The target is a protein from Microthrixaceae that contains a mycothiol-dependent maleylpyruvate isomerase metal-binding domain.

Target sequence: MVVGRPGWWLLVRSAVVEGDVVDIDTIWAWTAEERRRASSDMRIIAEEAWNLPSLCDGWRCRDVLGHLVWLAESTTPRALRDLTLACRPPNLAIRHIGRRLGDGDVDGLLDRLDAAAAGRFHLPGVGPQAALAEVLIHRADIVRATEGLVRSSDERTRLAIETCLEHWWFYRMPRRVRSAHLIADDAGFEVGPADGPEVRGPGWALLLALAGRQRALPELHGAVEVLR

The binder is a 91-residue minibinder with this starting sequence: GEEEKKKKLKELKPALIFQRAFLRANKEEMEAEDVEEFLNPIKRKFDVFESLVKEVGGGYEEFAKEFEEKLKKLDKELKEKEERERRERGR

Computed backbone of the complex, before any changes:
């Protein structure tokens, strides 16, 4: 054993055990299930509430739904084409695409999400686990913005947290945020450096905080300023 | 096998394209240490890509040459950013 690794022993130990155990087909089965649940659960949201800002800054709830549909329906060639034709930096291109789809009929978008639930597209460079993470994050972006209850955390939430930490660049996660020791009290799991500042709370709030959603911070306790 | 390597090339090319574009779009909002931490994995992914191109070809030779030049440009920009940040912290 040598060198140079940060205090990621909990994450590394966890990732090695779980990464080697959860296969790709299981990840996609979970993603399909979560897409169907999101479509079903969000059907009750009042039409005017879809115009509310989501927890994702600069995105209406309908924009986030449009983004989920785009992810579920895409293929790699199609997504690269869409991003190129948007003629914008990737972050802004993704938002533009989501907004354009989100201007459409919400019930139609929910039908499309359900119909495409088994889709296996993921953004290049982030892997299949990111597709699952995106569903969990963006469902919460919408549900919390419309005053709904987010489900109790589970192993899928843990995997999403680990995925966000692995692909911190996509979430523009600063080094200080990546240093936190996260404790999900509602599901009894821990992620992050064992010697890092402790932050506790519901796993979904930890997940959203890692993804930059400042409105999740009131649900958290401990060294919360690290996640700001 | 050779077919698995060609499949890997097909997966790596879009990842290289997207990750470089993402870094380029966001690097000014990032500290130089974070830029370097993100750039290094892209370089490693490219080394794997380039090695596979040498083994099985696949028609990616021109892309590899062009992408290498794009990485050199990013590396130069990172060095300039490091110098800027050092001067701003000094004094």
């Amino acid at each position: 054993m040598v060198v140079g690794r940060p205090g990621w022993w909990l994450l590394v130990r966890s990732a090695v055990v779980e990464g080697d155990v959860v296969d790709i087909d299981t990840i996609w089965a979970w993603t399909a299930e979560e897409r169907r649940r999101a479509s079903s659960d969000m059907r009750i949201i009042a039409e005017e509430a879809w115009n509310l800002p989501s927890l994702c800054d600069g995105w209406r709830c309908r924009d986030v739904l449009g983004h989920l549909v785009w992810l579920a329906e895409s293929t790699t060639p199609r997504a690269l084409r869409d991003l190129t034709l948007a003629c914008r930096p990737p972050n802004l291109a993704i938002r533009h695409i989501g907004r354009r789809l989100g201007d459409g009929d919400v019930d139609g978008l929910l039908d499309r999400l359900d119909a495409a639930a088994a889709g296996r597209f993921h953004l290049p460079g982030v892997g299949p686990q990111a597709a699952l993470a995106e569903v969990l994050i963006h469902r919460a972006d919408i549900v919390r913005a419309t005053e709904g209850l987010v489900r109790s955390s589970d192993e899928r939430t843990r995997l999403a947290i680990e995925t966000c930490l692995e692909h911190w660049w996509f979430y523009r996660m600063p080094r200080r945020v990546r240093s936190a020791h996260l404790i999900a009290d509602d599901a009894g799991f821990e992620v992050g450096p064992a010697d890092g500042p402790e932050v506790r709370g519901p796993g979904w709030a930890l997940l959203l905080a890692l993804a930059g959603r400042q409105r999740a911070l009131p649900e958290l306790h401990g060294a919360v300023e690290v996640l700001r | 096998g050779e077919e698995e390597k060609k499949k890997k090339l097909k997966e790596l090319k879009p990842a290289l394209i997207f990750q470089r574009a993402f870094l380029r779009a966001n690097k000014e909002e990032m500290e130089a240490e974070d830029v370097e931490e993100f750039l290094n994995p892209i370089k490693r992914k490219f080394d794997v890509f380039e090695s596979l191109v040498k083994e099985v070809g696949g028609g990616y030779e021109e892309f590899a040459k062009e992408f290498e030049e794009k990485l050199k440009k990013l590396d130069k920009e990172l060095k300039e950013k490091e110098e800027r940040e050092r001067r701003e912290r000094g004094r």

The site on the target combines nonpolar residues (L80, L83, P89, P90, P124), an aromatic cluster (W168, W169, F170), the polar N91 and nearby arginines (R172, R175, R178). The binder meets it mainly with its first two helices. All structures and effects on binding described here are computed rather than measured.

## Position 77

Swapping E to L at position 77 is predicted to be neutral. Neither side chain, on the binder's third helix, makes a lasting contact with the target. The starting design remains the running best.

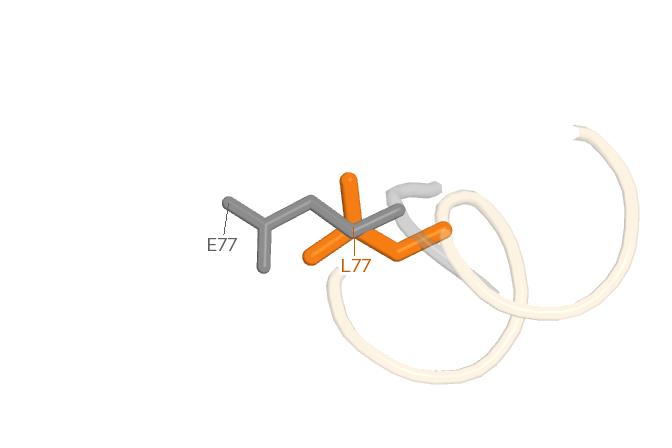
E to L at position 77, with the old side chain gray and the new one orange; target residues, blue in the close-ups, are too distant to appear here. Throughout, dashed lines are the polar contacts of just the one model drawn; only those that persist from model to model count as bonds in the text.

## Position 26

With N to H at position 26, predicted affinity holds steady. On the first helix, N26 hydrogen-bonds to target N91 and rests against R172. Histidine touches both without the hydrogen bond, which suggests that this bond is dispensable.

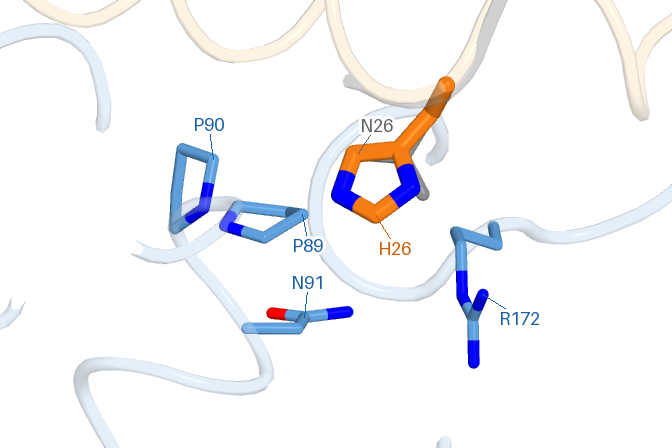
N to H at position 26, with target P89, P90, N91 and R172.

## Position 14

The design with P to Y at position 14 is about as likely to bind, by the model. Both residues lie against target T76, L80 and P124. The binder shifts its pose, apparently accommodating the larger ring without profiting from it.

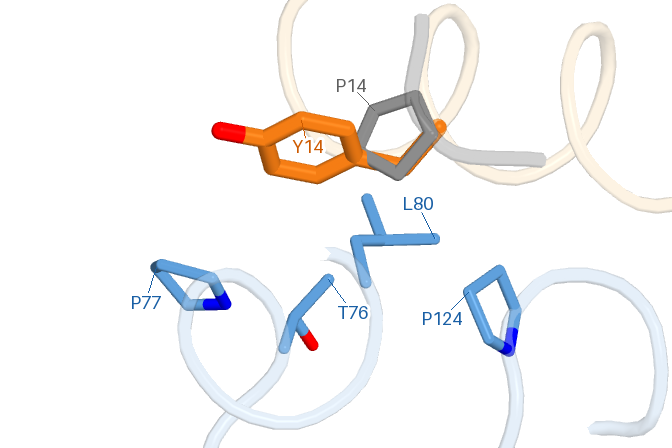
P to Y at position 14, near target T76, L80 and P124.

## Position 18

Changing F to Y at position 18 makes predicted affinity fall sharply. F18, on the first helix, nestles among target L83, P124, W169 and F170. Tyrosine loses W169 and touches P90 instead. Its hydroxyl is probably costly to bury in these nonpolar surroundings.

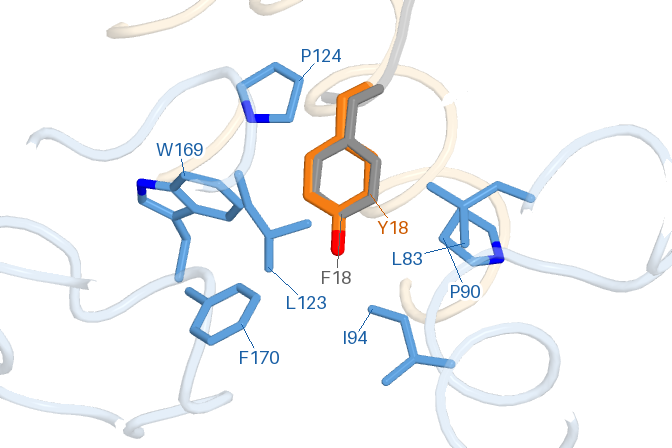
F to Y at position 18, among target L83, P90, P124, W169 and F170.

## Position 34

D to Y at position 34 is predicted to be strongly deleterious. D34, on the second helix, lies against target W168 and forms salt bridges with R175 and R178. With tyrosine, the binder cannot be placed reliably, so its contacts are unknown. Lost charge, added bulk or both could be responsible.

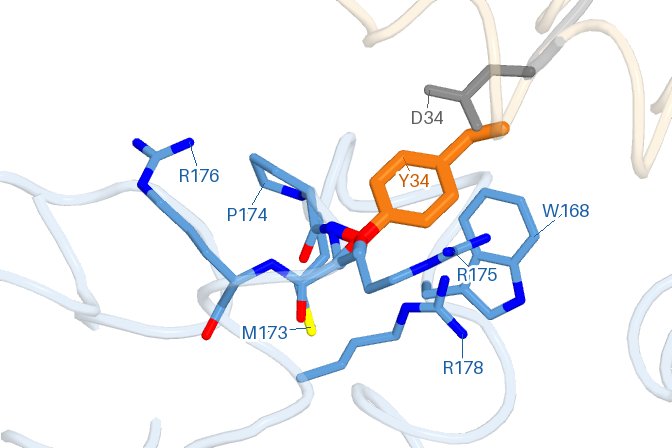
D to Y at position 34, with target W168, R175 and R178.

## Position 22

The swap of F to H at position 22 is expected to reduce affinity greatly. F22, on the first helix, contacts target N91, W169 and F170. Histidine keeps the aromatic neighbours but loses N91, and a smaller, more polar ring probably covers this patch poorly.

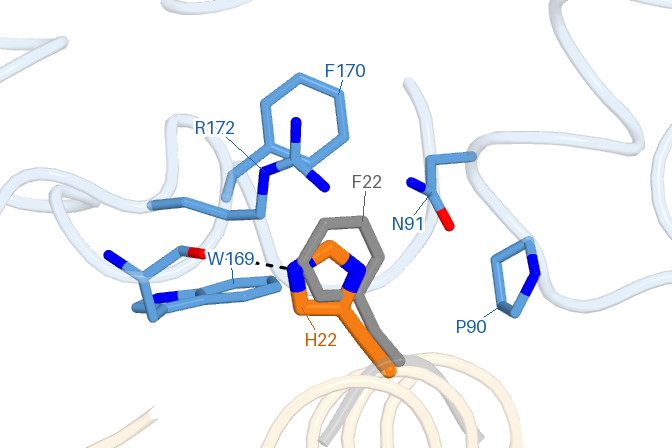
F to H at position 22, beside target N91, W169 and F170.

## Position 38

Predicted affinity decreases with F to Y at position 38. Either ring, projecting from the second helix, meets target W168 and W169, but the binder's M30 now loses touch with W168. The hydroxyl may be unwelcome beside the tryptophans, though the contacts do not settle the cause.

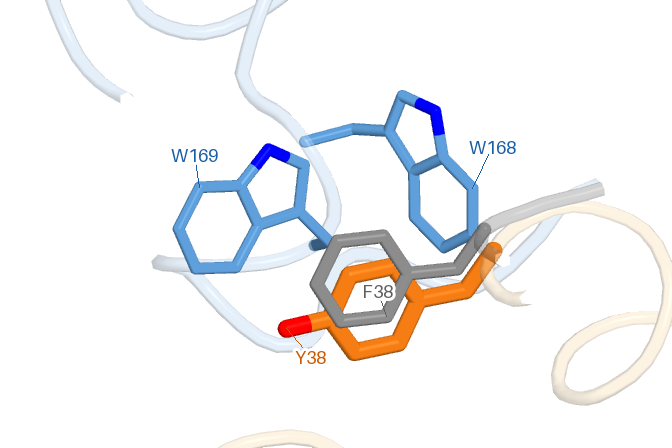
F to Y at position 38, against target W168 and W169.

## Position 22 again

F to W at position 22 is expected to enhance affinity. Tryptophan keeps the contacts with target N91, W169 and F170, reaches P90, and hydrogen-bonds to the backbone of W169. The indole likely suits this spot because it pairs a broad nonpolar face with an NH donor. This design becomes the running best.

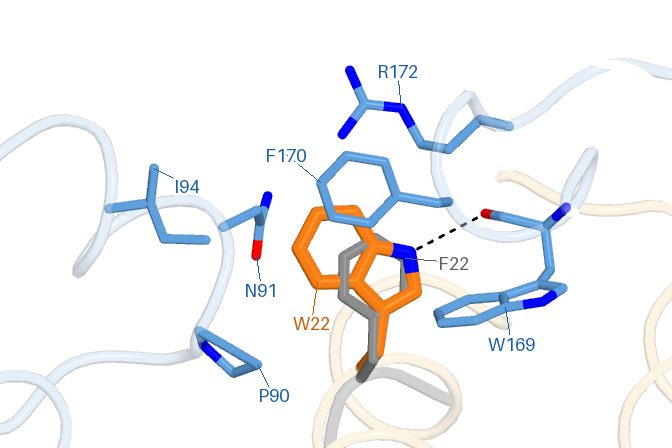
F to W at position 22, with target P90, N91, W169 and F170.

## Position 8

Replacing K with H at position 8 leaves predicted affinity about level with the running best. The lysine, early in the first helix, has no persistent partner. Histidine reaches the target's W8, but this peripheral contact seems to add little.

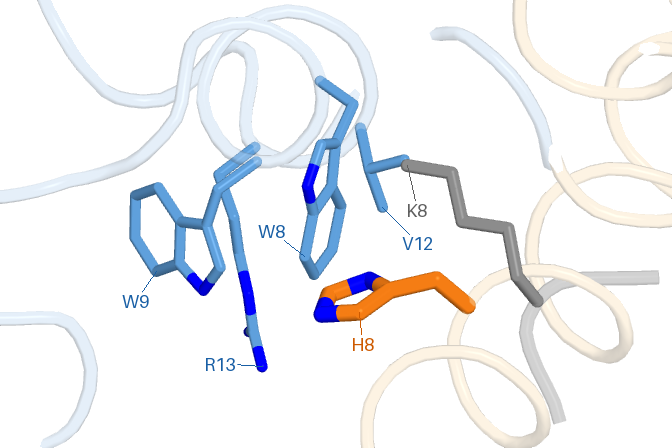
K to H at position 8, near target W8, W9, V12 and R13.

## Position 25

With A to L at position 25, the design is far less likely to bind, by the model. A25, on the first helix, only grazes target P89, P90 and N91, whereas leucine presses against P89 and N91. The gap is probably too narrow for a branched side chain.

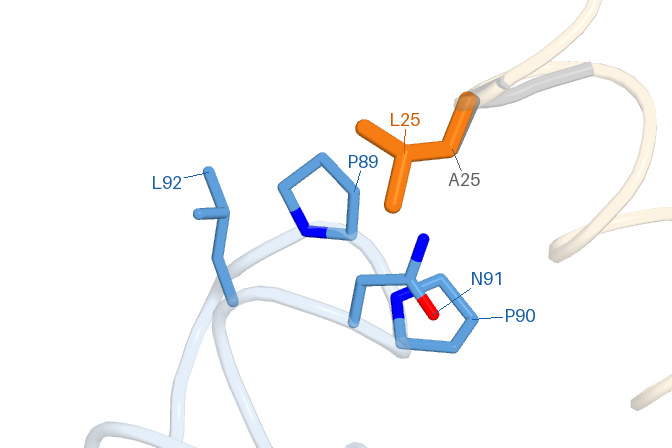
A to L at position 25, facing target P89, P90 and N91.

## A further swap at position 22

Predicted affinity falls with W to M at position 22. Methionine still touches target P90, N91, W169 and F170, but the hydrogen bond to the W169 backbone is gone, and the binder's N26 moves its own hydrogen bond from R172 to N91. Taken together, the variants here suggest a preference for a large, flat, mostly nonpolar ring, ideally one that can reach the backbone with a donor.

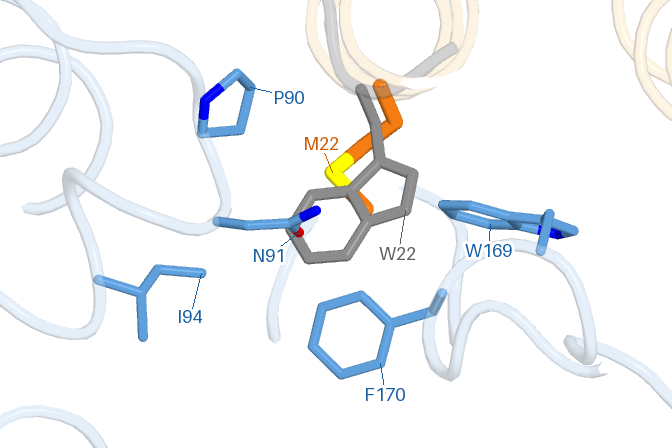
W to M at position 22, with target P90, N91, W169 and F170.

## Position 29

E to D at position 29 is predicted to be neutral. Both acids, at the end of the first helix, form a salt bridge with target R172, whose flexible side chain can presumably meet either length. The binder's F18 also picks up target L123, to no evident benefit.

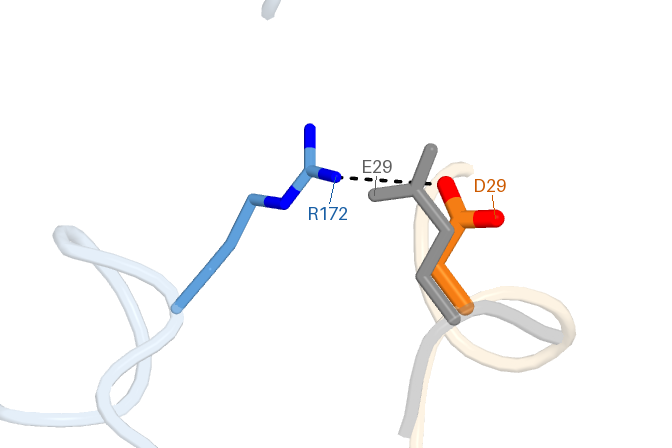
E to D at position 29, beside target R172.

## Position 37

Exchanging E for L at position 37 is expected to have little effect on affinity. Leucine keeps this second-helix position against target W168 but gives up the salt bridges to R175 and R178. Elsewhere, the binder's Q19 gains a hydrogen bond to the backbone of target G125. The charge seems expendable, perhaps because neighbouring acids serve the same arginines.

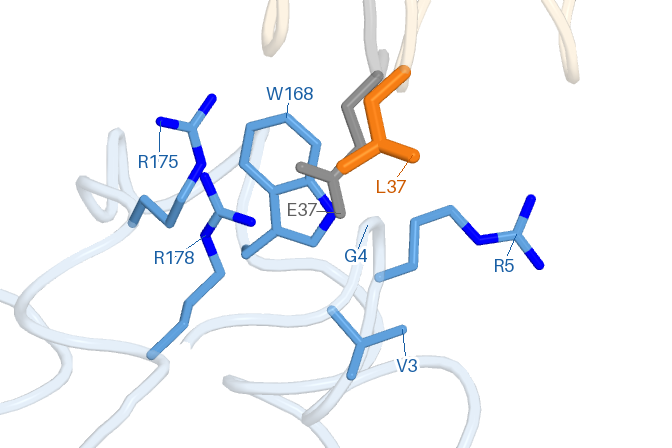
E to L at position 37, with target W168, R175 and R178.

## Position 41

With P to Q at position 41, predicted affinity rises. The proline has no lasting target contact, and glutamine only brushes target W168 and W169. The binder's Q19 gains the hydrogen bond to G125, while E29 loses its salt bridge to R172 and M30 leaves W168.

These contacts do not readily explain the gain, since the same Q19 bond appeared in the previous, neutral design. Proline lacks a backbone NH, so replacing it may let the second helix settle more favorably. This design, which also carries W22, becomes the running best.

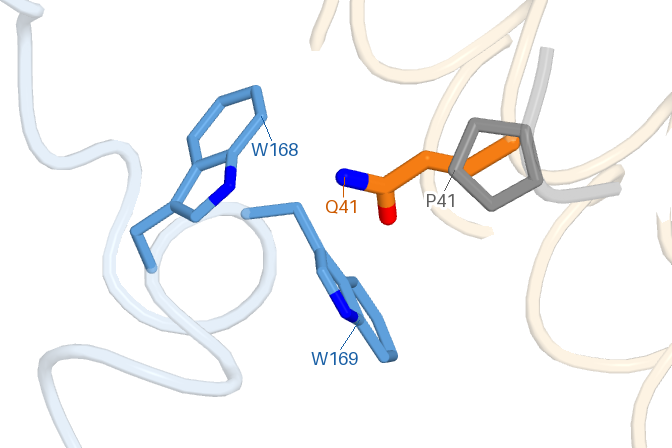
P to Q at position 41, near target W168 and W169.

## Position 26 again

The design with N to R at position 26 is neither more nor less likely to bind, by the model. Arginine gives up the hydrogen bond to target R172 and lies against N91 and R172, bringing like charges together. The binder's E29 regains its salt bridge to R172, which may offset the repulsion, while A15 loses contact with target P124.

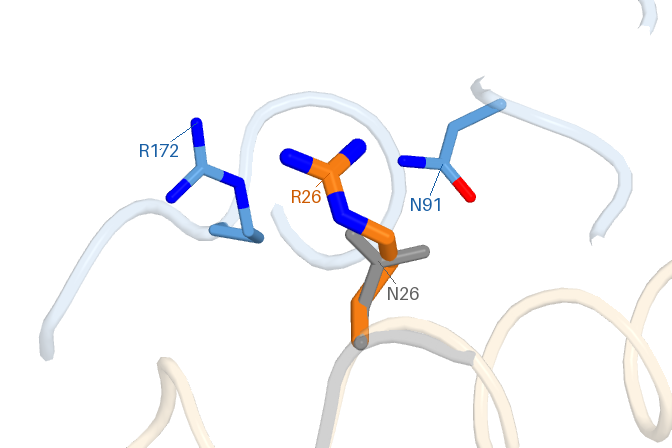
N to R at position 26, with target N91 and R172.

## Position 33

Predicted affinity scarcely moves with E to P at position 33. The salt bridge to target R175 gives way to a hydrogen bond from the binder's backbone to the same residue. Proline is probably tolerated because it sits at the start of the second helix, where a backbone NH is not needed.

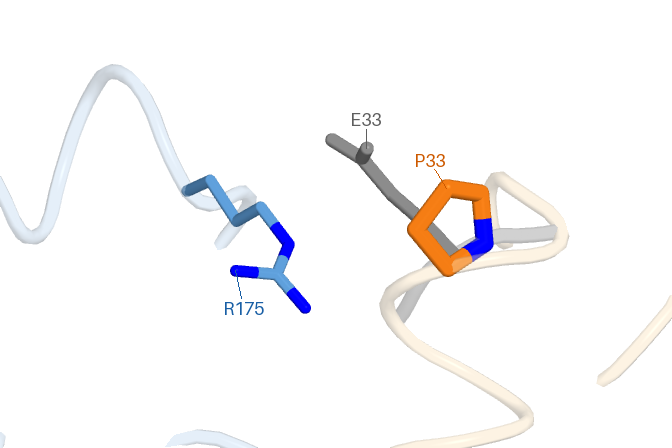
E to P at position 33, beside target R175.

## Position 37 again

Swapping E to V at position 37 is predicted to be neutral. Like leucine, valine keeps the contact with target W168 and forfeits the salt bridges to R175 and R178, again suggesting that the charge is optional. The binder's A25 also slips away from target P90.

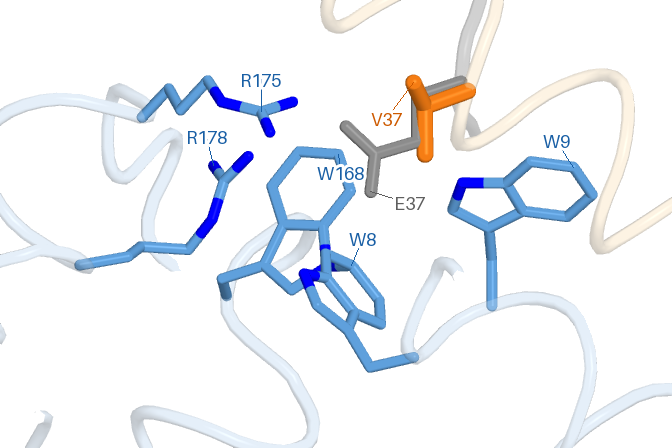
E to V at position 37, with target W168, R175 and R178.

## The final design

The best design overall carries F to W at position 22 and P to Q at position 41. It is more likely to bind than the start, by the model, and its interface is predicted with confidence.

Final sequence: GEEEKKKKLKELKPALIFQRAWLRANKEEMEAEDVEEFLNQIKRKFDVFESLVKEVGGGYEEFAKEFEEKLKKLDKELKEKEERERRERGR

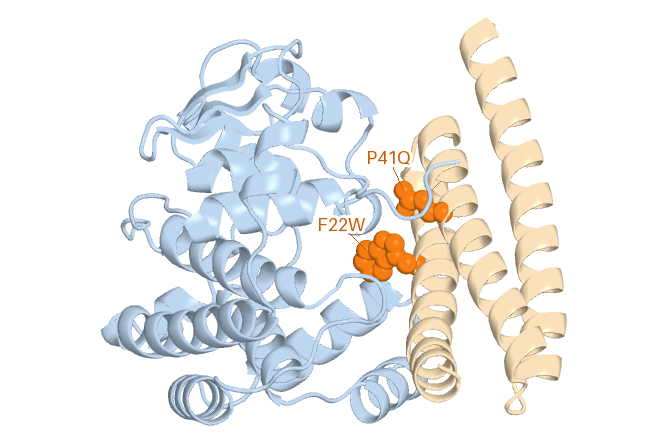
The final complex, with the target pale blue, the binder pale orange and the side chains that differ from the start as orange spheres.

## What the target wants

The predictions favor an aromatic core at binder positions 18, 22 and 38, set against target W168, W169 and F170. Phenylalanine is preferred to tyrosine at 18 and 38. At 22, tryptophan does best, covering the patch and hydrogen-bonding to the W169 backbone, while histidine and methionine are disfavored.

Around this core, the predictions favor a small residue at 25, facing target P89 and P90, and aspartate over tyrosine at 34, beside R175 and R178. Glutamine is preferred to proline at 41. Binder positions 8, 14, 26, 29, 33, 37 and 77 tolerate the swaps tried, and the salt bridges from 33 and 37 appear individually dispensable. The main things to avoid are added hydroxyls in the core, a smaller side chain at 22 and bulk at 25 or 34.